Interviewer: The target is prefoldin subunit beta from Candidatus Woesearchaeota.

Target sequence: MQRIQLLEQNIQAVNMQKQQFQTQLFEIDGALKEISTSPVAYKIIGGLMMATDKDTLTKELSSKKELLELRIQTLEKQEKQLKERSKKVQDDVMHKEN

Starting nanobody: QVQLVESGGGLVQAGGSLRLSCAASGYTSSIDVMGWYRQAPGKERELVAGIVSGDGYTYYADSVKGRFTISRDNAKNTVYLQMNSLKPEDTAVYYCAAISPLKGGLLYWGQGTQVTVSS

Folding the sequences together gives this model.
Amino acid sequence: MQRIQLLEQNIQAVNMQKQQFQTQLFEIDGALKEISTSPVAYKIIGGLMMATDKDTLTKELSSKKELLELRIQTLEKQEKQLKERSKKVQDDVMHKEN
Amino acid sequence: QVQLVESGGGLVQAGGSLRLSCAASGYTSSIDVMGWYRQAPGKERELVAGIVSGDGYTYYADSVKGRFTISRDNAKNTVYLQMNSLKPEDTAVYYCAAISPLKGGLLYWGQGTQVTVSS
């Protein structure tokens, strides 16, 4: 019983972390779209809003997106593995009933 | 406040090998993903290989699969790119990159190291 609860807690933690990175990715996609149609771009450095070069910001955001996508892929793999382990544990409990 | 320093670039004949190193210093415990980018003259910077902390998941661009291997030495906070069967089209400045999940994602870059592959 406790093994199933711990696995489910881990699955939820991985899912929450995945959703947080997916939200960041969605915001980056929105920013990249807005940069393509805006005459200027700004970024925040140390709490200050500063004008910045659009090409530089686009490259920076694109690289963030690429690296965050790698992280999301690992979280999807972890979630799949945990769900498979949870199913095996559940199957073992059902066998013990006879 | 992470610093990345690349090394290991140079001139090599086609078919040869090089090993690039990227040493990380500073607040390195926050780094989640590291990768290698390259930029050839007149071309856009492209992601070549990446490695994720923890489970060691690796990514390779199609153009380098089977020839390049990314690896990590956690004790030295160093990421390596082993480049085998080098081609002239691999000629570029290679940049190390790292991302931390803190503050919505902090992206760090090294200064770059030149790799030149002669035919």

Designer: Every structure here, and every verdict on binding, comes from computation rather than measurement.

Interviewer: Numbering each chain sequentially, is the nanobody mutation Tyr57 to Ser something I'd regret ordering?

Designer: Not really; predicted binding is about unchanged. This CDR2 tyrosine hydrogen-bonds to target Gln73 and rests against Thr74. Serine keeps only the Thr74 contact, so that bond seems dispensable. The starting design remains the parent sequence.

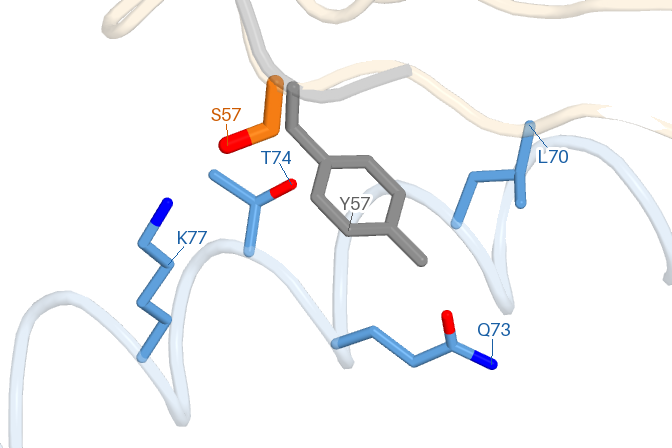
Tyr57 to Ser near target Gln73 and Thr74, with the old side chain gray, the new one orange and target residues blue. Only one of the repeated predictions is pictured each time, with dashes for its possible hydrogen bonds; the text goes by what most predictions agree on, which may be fewer bonds.

Interviewer: How should a variant with Val33 to Asn, Gly105 to Arg and Leu107 to Asn rank against the parent sequence?

Designer: Below it, by prediction. In CDR1, Val33 touches target Leu67. In CDR3, Gly105's backbone bonds to target Lys64, and Leu107 lies against Glu60, Ser63 and Lys64. The variant has no reliable placement. Losing two hydrophobic side chains may matter, but the effects can't be separated.

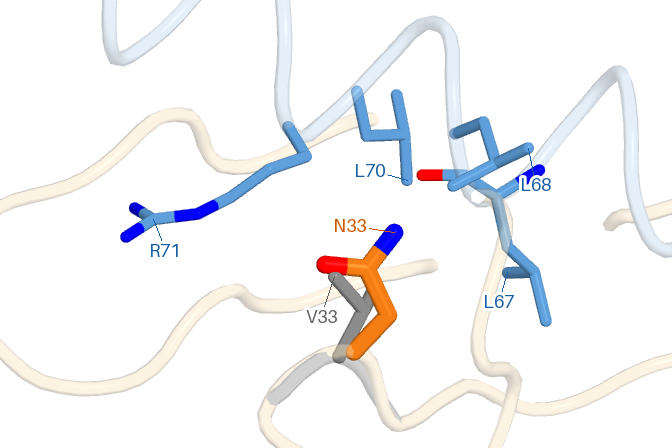
Val33 to Asn, overlaid on the parent's pose, near target Leu67, Leu68, Leu70 and Arg71.

Interviewer: Does Leu107 to Lys alone raise, lower or preserve binding?

Designer: It lowers predicted binding sharply, leaving no trustworthy pose. Leucine probably fits snugly against the target helix around Ser63 and Lys64, and a flexible, charged lysine seems a poor substitute, even with target Glu60 nearby.

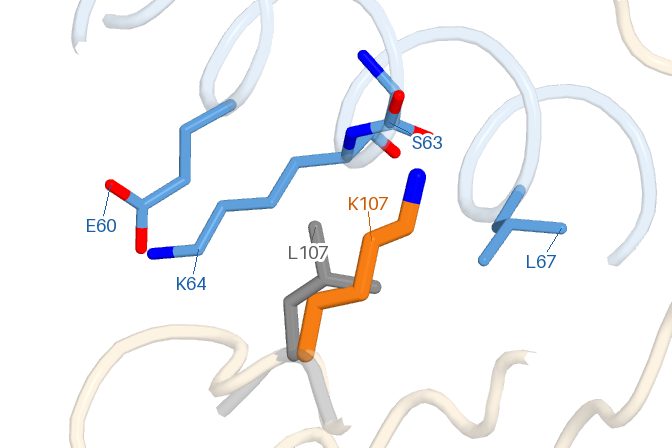
Leu107 to Lys, overlaid on the parent's pose, near target Glu60, Ser63, Lys64 and Leu67.

Interviewer: Is Asp55 to Thr positive, negative or null for affinity?

Designer: Null, the prediction suggests. Either side chain at this CDR2 position touches target Thr74. Elsewhere, binder Tyr37, Tyr57 and Trp109 pick up target Leu67, Lys77 and Glu60 respectively, without evident benefit. The parent sequence stays.

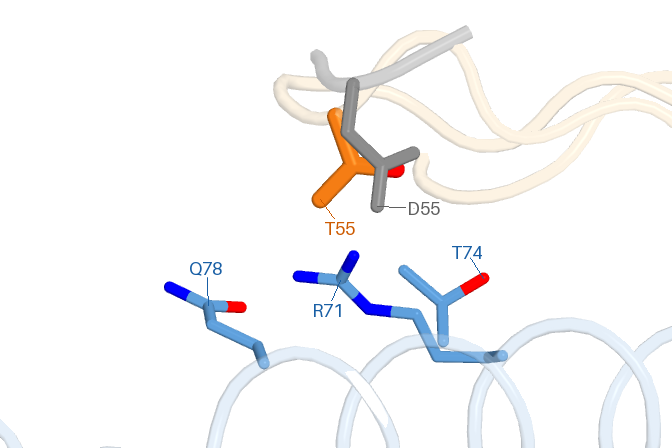
Asp55 to Thr near target Arg71, Thr74 and Gln78.

Interviewer: Would I regret ordering Leu107 to Arg?

Designer: Probably; computed binding gets far worse. Leucine's contacts with target Glu60, Ser63 and Lys64 give way to an unresolved pose. As with lysine, a long cation apparently can't replace its compact hydrophobic shape.

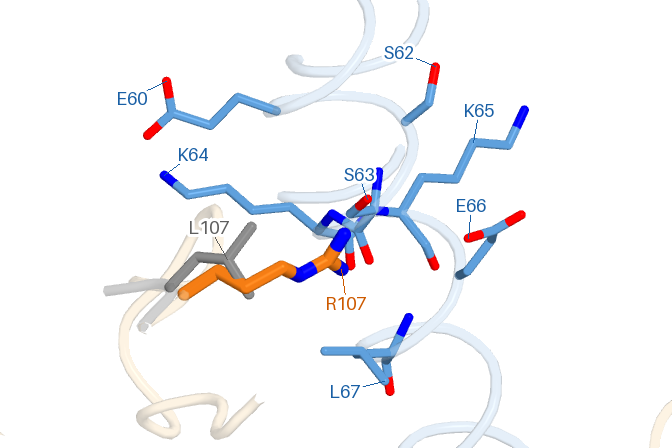
Leu107 to Arg, overlaid on the parent's pose, near target Glu60, Ser63, Lys64 and Leu67.

Interviewer: Where does Val33 to Leu with Gly104 to Pro and Leu107 to Met rank?

Designer: Far below the parent sequence in predicted binding, with no dependable pose. Gly104, in CDR3, only grazes target Gln24 and Lys64, but proline would restrict the loop. The other mutations preserve hydrophobicity while reshaping the contacts with target Leu67 and Ser63. Any could be responsible.

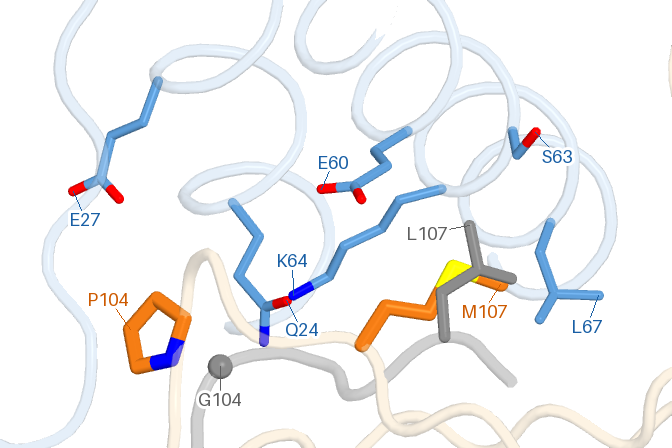
Leu107 to Met and Gly104 to Pro near target Gln24, Glu60, Ser63 and Lys64.

Interviewer: What does Ile99 to Leu do to binding?

Designer: It raises it, by prediction. This CDR3 isoleucine meets target Lys64, Leu67 and Leu68; leucine keeps just the two leucines. Binder Leu47 gains target Leu67, while binder Leu107 loses Glu60. Moving the side chain's branch point may improve the fit to this hydrophobic patch. This variant becomes the parent sequence.

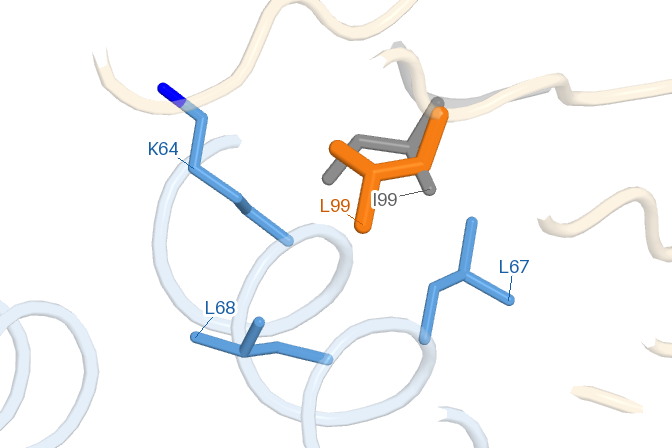
Ile99 to Leu near target Lys64, Leu67 and Leu68.

Interviewer: How would you rate Gly105 to Ser for affinity?

Designer: Most likely null, as modelled. Serine keeps the backbone bond to target Lys64 and adds a hydrogen bond to Gln24. An exposed bond like that may do little more than replace one to water. It isn't kept.

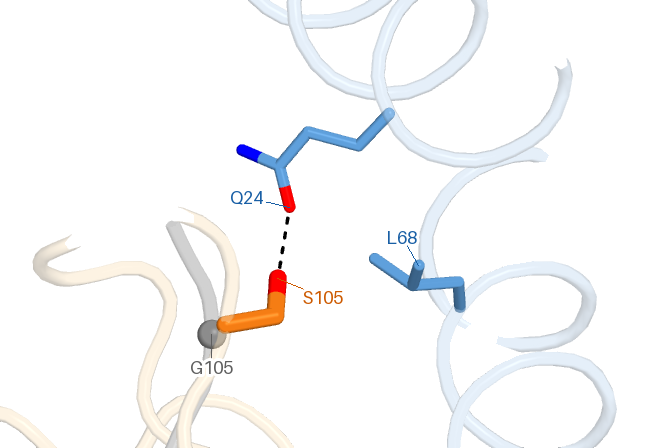
Gly105 to Ser near target Gln24 and Leu68.

Interviewer: Would I regret combining Asp32 to Glu, Gly54 to Val, Tyr57 to Ser and Gly105 to Ser?

Designer: No, predicted binding improves. In CDR1, Glu32 preserves aspartate's salt bridge to target Arg71, though not its packing there. In CDR2, Val54 brushes target Arg71 and Thr74, where glycine had no steady contact. Ser57 gives up the bond to target Gln73 and skims Thr74 and Lys77. Ser105 and the backbone of binder Pro101 both gain bonds to target Gln24.

Each serine was neutral alone, which hints at Glu32, Val54 or a joint effect. All four enter the parent sequence.

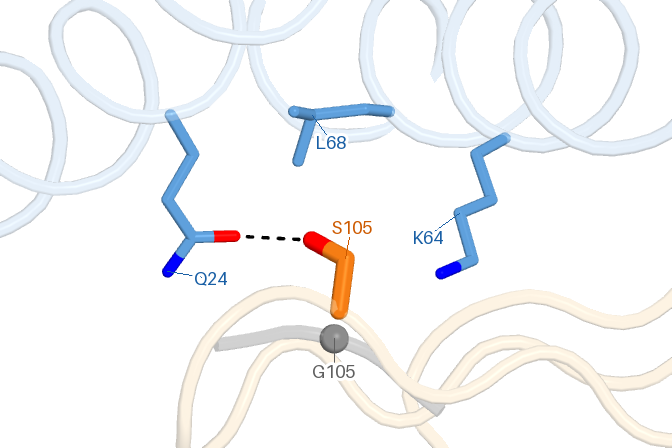
Gly105 to Ser near target Gln24, Lys64 and Leu68.

Interviewer: How should Asp55 to Asn rank against that parent sequence?

Designer: Below it, the prediction says. Both residues touch target Thr74, so contacts don't explain the drop. Nor is lost charge a sufficient explanation, since threonine was tolerated in the starting design.

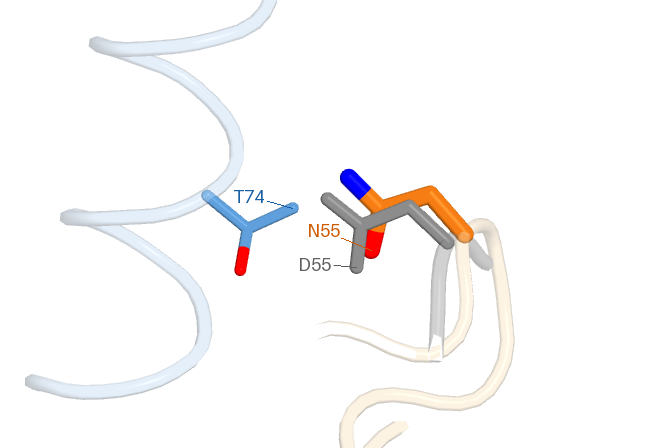
Asp55 to Asn beside target Thr74.

Interviewer: Do Asp55 to Glu, Pro101 to Ser and Gly104 to Asn together raise, lower or preserve binding?

Designer: They roughly preserve computed binding. Glu55 only skims target Thr74 and Lys77. In CDR3, Ser101 loses proline's contacts with target Phe21 and Gln24, while Asn104 nestles against Gln24, hydrogen-bonding to it and, through its backbone, to Lys64. Binder Glu32 reaches target Phe21, and binder Val33 and Val52 leave Leu70. Gains and losses may cancel, and the parent sequence stands.

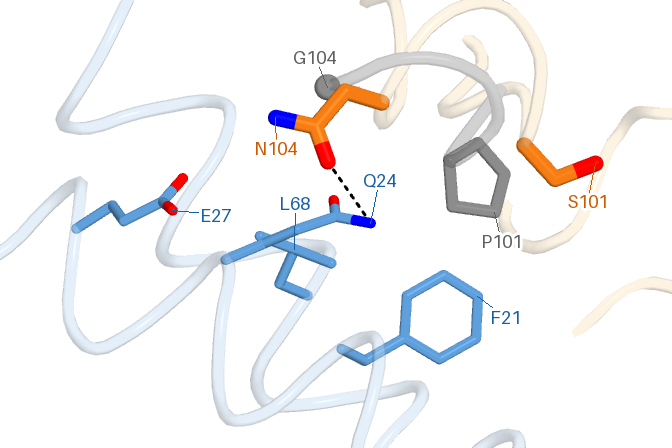
Gly104 to Asn and Pro101 to Ser near target Phe21, Gln24, Glu27 and Leu68.

Interviewer: What's your rating for Val33 to Leu, Tyr59 to Ala, Ser105 to Thr and Leu107 to Thr?

Designer: Strongly negative for predicted affinity, with no credible pose. In the parent sequence, Val33 meets target Leu67, Leu70 and Arg71, and CDR2's Tyr59 covers Leu70. Alanine removes that ring, while the threonines alter both residues near target Lys64. Disrupted packing is plausible, but no mutation is isolated.

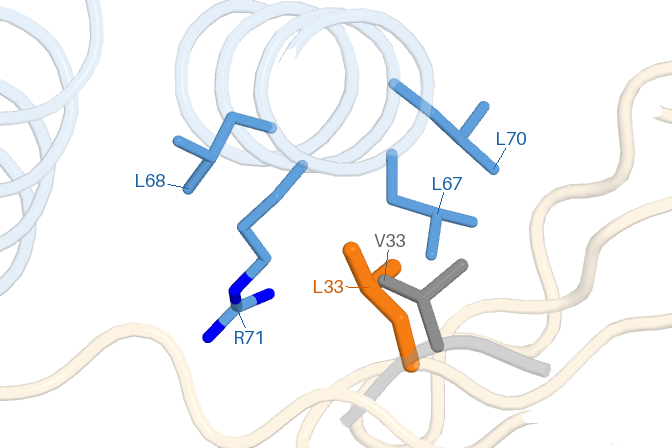
Val33 to Leu near target Leu67, Leu68, Leu70 and Arg71.

Interviewer: Would I regret ordering Gly50 to Asp, Leu99 to Lys, Ser105 to Arg and Leu107 to Phe?

Designer: Probably; modelled binding is far worse and the placement uncertain. Gly50, in CDR2, lies just within reach of target Leu70, and Leu99 sits against Leu67 and Leu68, so both mutations bring charge to hydrophobic surface. Arg105 and Phe107 could also crowd target Lys64.

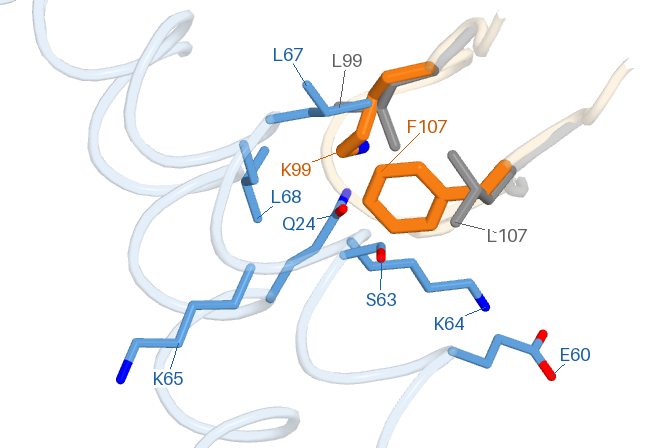
Leu107 to Phe and Leu99 to Lys, overlaid on the parent's pose, near target Ser63, Lys64, Leu67 and Leu68.

Interviewer: Where would you place Ser57 to Lys with Pro101 to Leu and Gly104 to Leu?

Designer: Far below the parent sequence, by prediction. Lys57 settles against target Thr74, and Leu101 touches Phe21, Leu68 and Arg71. But Leu104 finds no steady partner, and binder positions 101 and 105 lose their bonds to target Gln24. Replacing both proline and glycine may distort CDR3, though the contacts don't settle it.

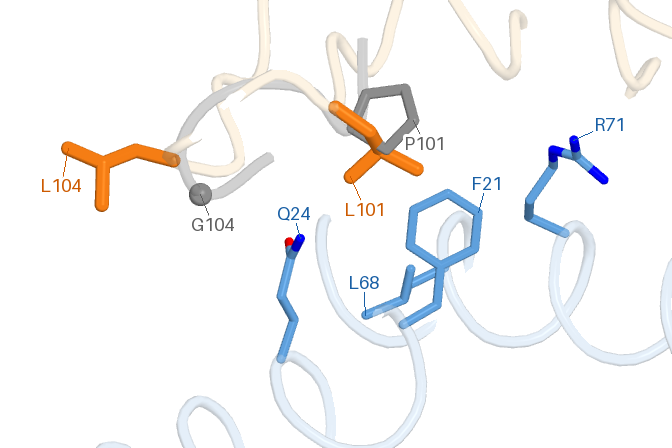
Pro101 to Leu and Gly104 to Leu near target Phe21, Gln24, Leu68 and Arg71.

Interviewer: Does Glu32 to Phe raise, lower or preserve binding?

Designer: It greatly lowers predicted binding, and no convincing pose emerges. Phenylalanine can't form the salt bridge to target Arg71 that aspartate and glutamate both make, which suggests this charge pair anchors CDR1.

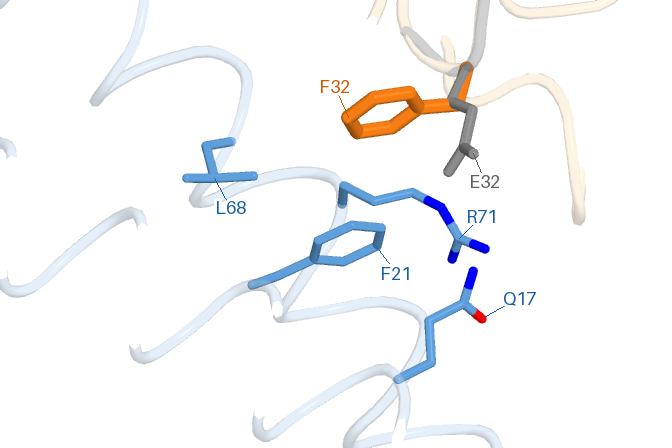
Glu32 to Phe, overlaid on the parent's pose, near target Gln17, Phe21, Leu68 and Arg71.

Interviewer: How do you rate Val33 to Tyr, Leu99 to Ser, Gly104 to Ser and Leu107 to Phe?

Designer: Very negative, as computed, and the variant can't be placed reliably. Serine at 99 removes hydrophobic cover from target Leu67 and Leu68, and the aromatic rings may not fit where Val33 meets target Leu67 and Leu107 meets Ser63. The share of each, including Ser104, is unknown.

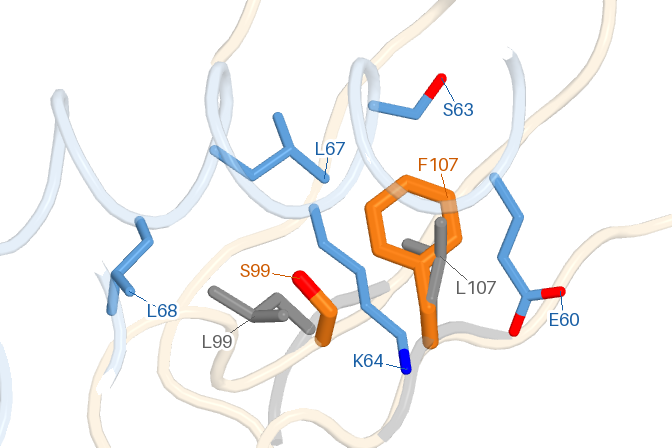
Leu107 to Phe and Leu99 to Ser, overlaid on the parent's pose, near target Ser63, Lys64, Leu67 and Leu68.

Interviewer: Is Ser53 to Ile with Asp55 to Glu and Gly104 to Asn an order I'd regret?

Designer: No, binding is predicted to improve, though the mutated residues' contacts don't show why. Position 53, in CDR2, has no steady partner before or after, Asn104 has none here, and Glu55 just grazes target Thr74.

The effect may be indirect. Framework Arg45 gains a salt bridge to target Glu60, binder Glu32 reaches target Phe21, and binder Val52 reaches Arg71. Meanwhile, binder Val33 and Val52 leave target Leu70, and binder Ser105 lets go of Gln24. All three mutations are kept.

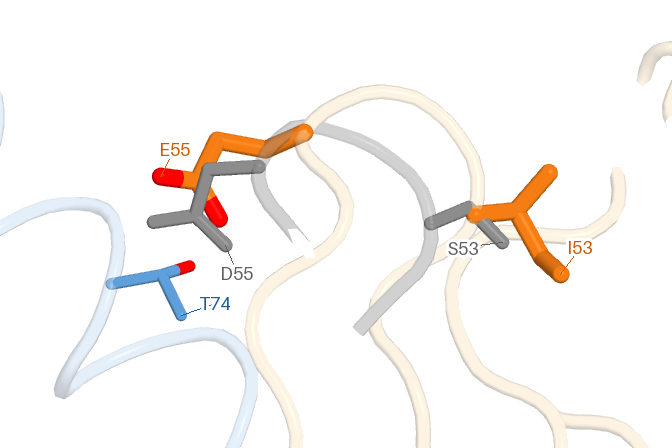
Asp55 to Glu and Ser53 to Ile near target Thr74.

Interviewer: Which design comes out best overall?

Designer: That one. Its predicted binding is far better than the starting design's, with moderate confidence in the interface. It carries Glu32, Ile53, Val54, Glu55, Ser57, Leu99, Asn104 and Ser105.

Final sequence: QVQLVESGGGLVQAGGSLRLSCAASGYTSSIEVMGWYRQAPGKERELVAGIVIVEGSTYYADSVKGRFTISRDNAKNTVYLQMNSLKPEDTAVYYCAALSPLKNSLLYWGQGTQVTVSS

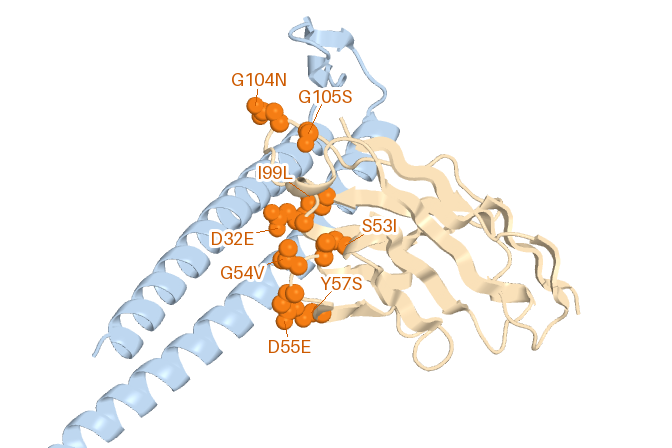
The final complex, with the target pale blue, the binder pale orange and side chains that differ from the start as orange spheres.

Interviewer: So what does this target want from a binder?

Designer: The predictions favor hydrophobic cover for the helical patch at target Leu67, Leu68 and Leu70, supplied by binder Val33, Leu47, Tyr59 and Leu99. Leucine is preferred to isoleucine at 99, and Leu107 belongs against target Ser63 and Lys64.

Around that patch, they favor an acid at binder position 32 facing target Arg71, and a CDR3 backbone that bonds to Lys64. The framework contributes too: Tyr37 bonds to target Ser63 and Glu66, Glu44 pairs with target Lys59, and Arg45 and Trp109 engage target Glu60. Binder positions 57 and 105 both tolerate serine.

They argue against lysine or arginine at binder position 107, phenylalanine at 32 and asparagine at 55. Replacing Val33, or putting a polar residue at 99, also looks risky, though that evidence comes only from combined mutations.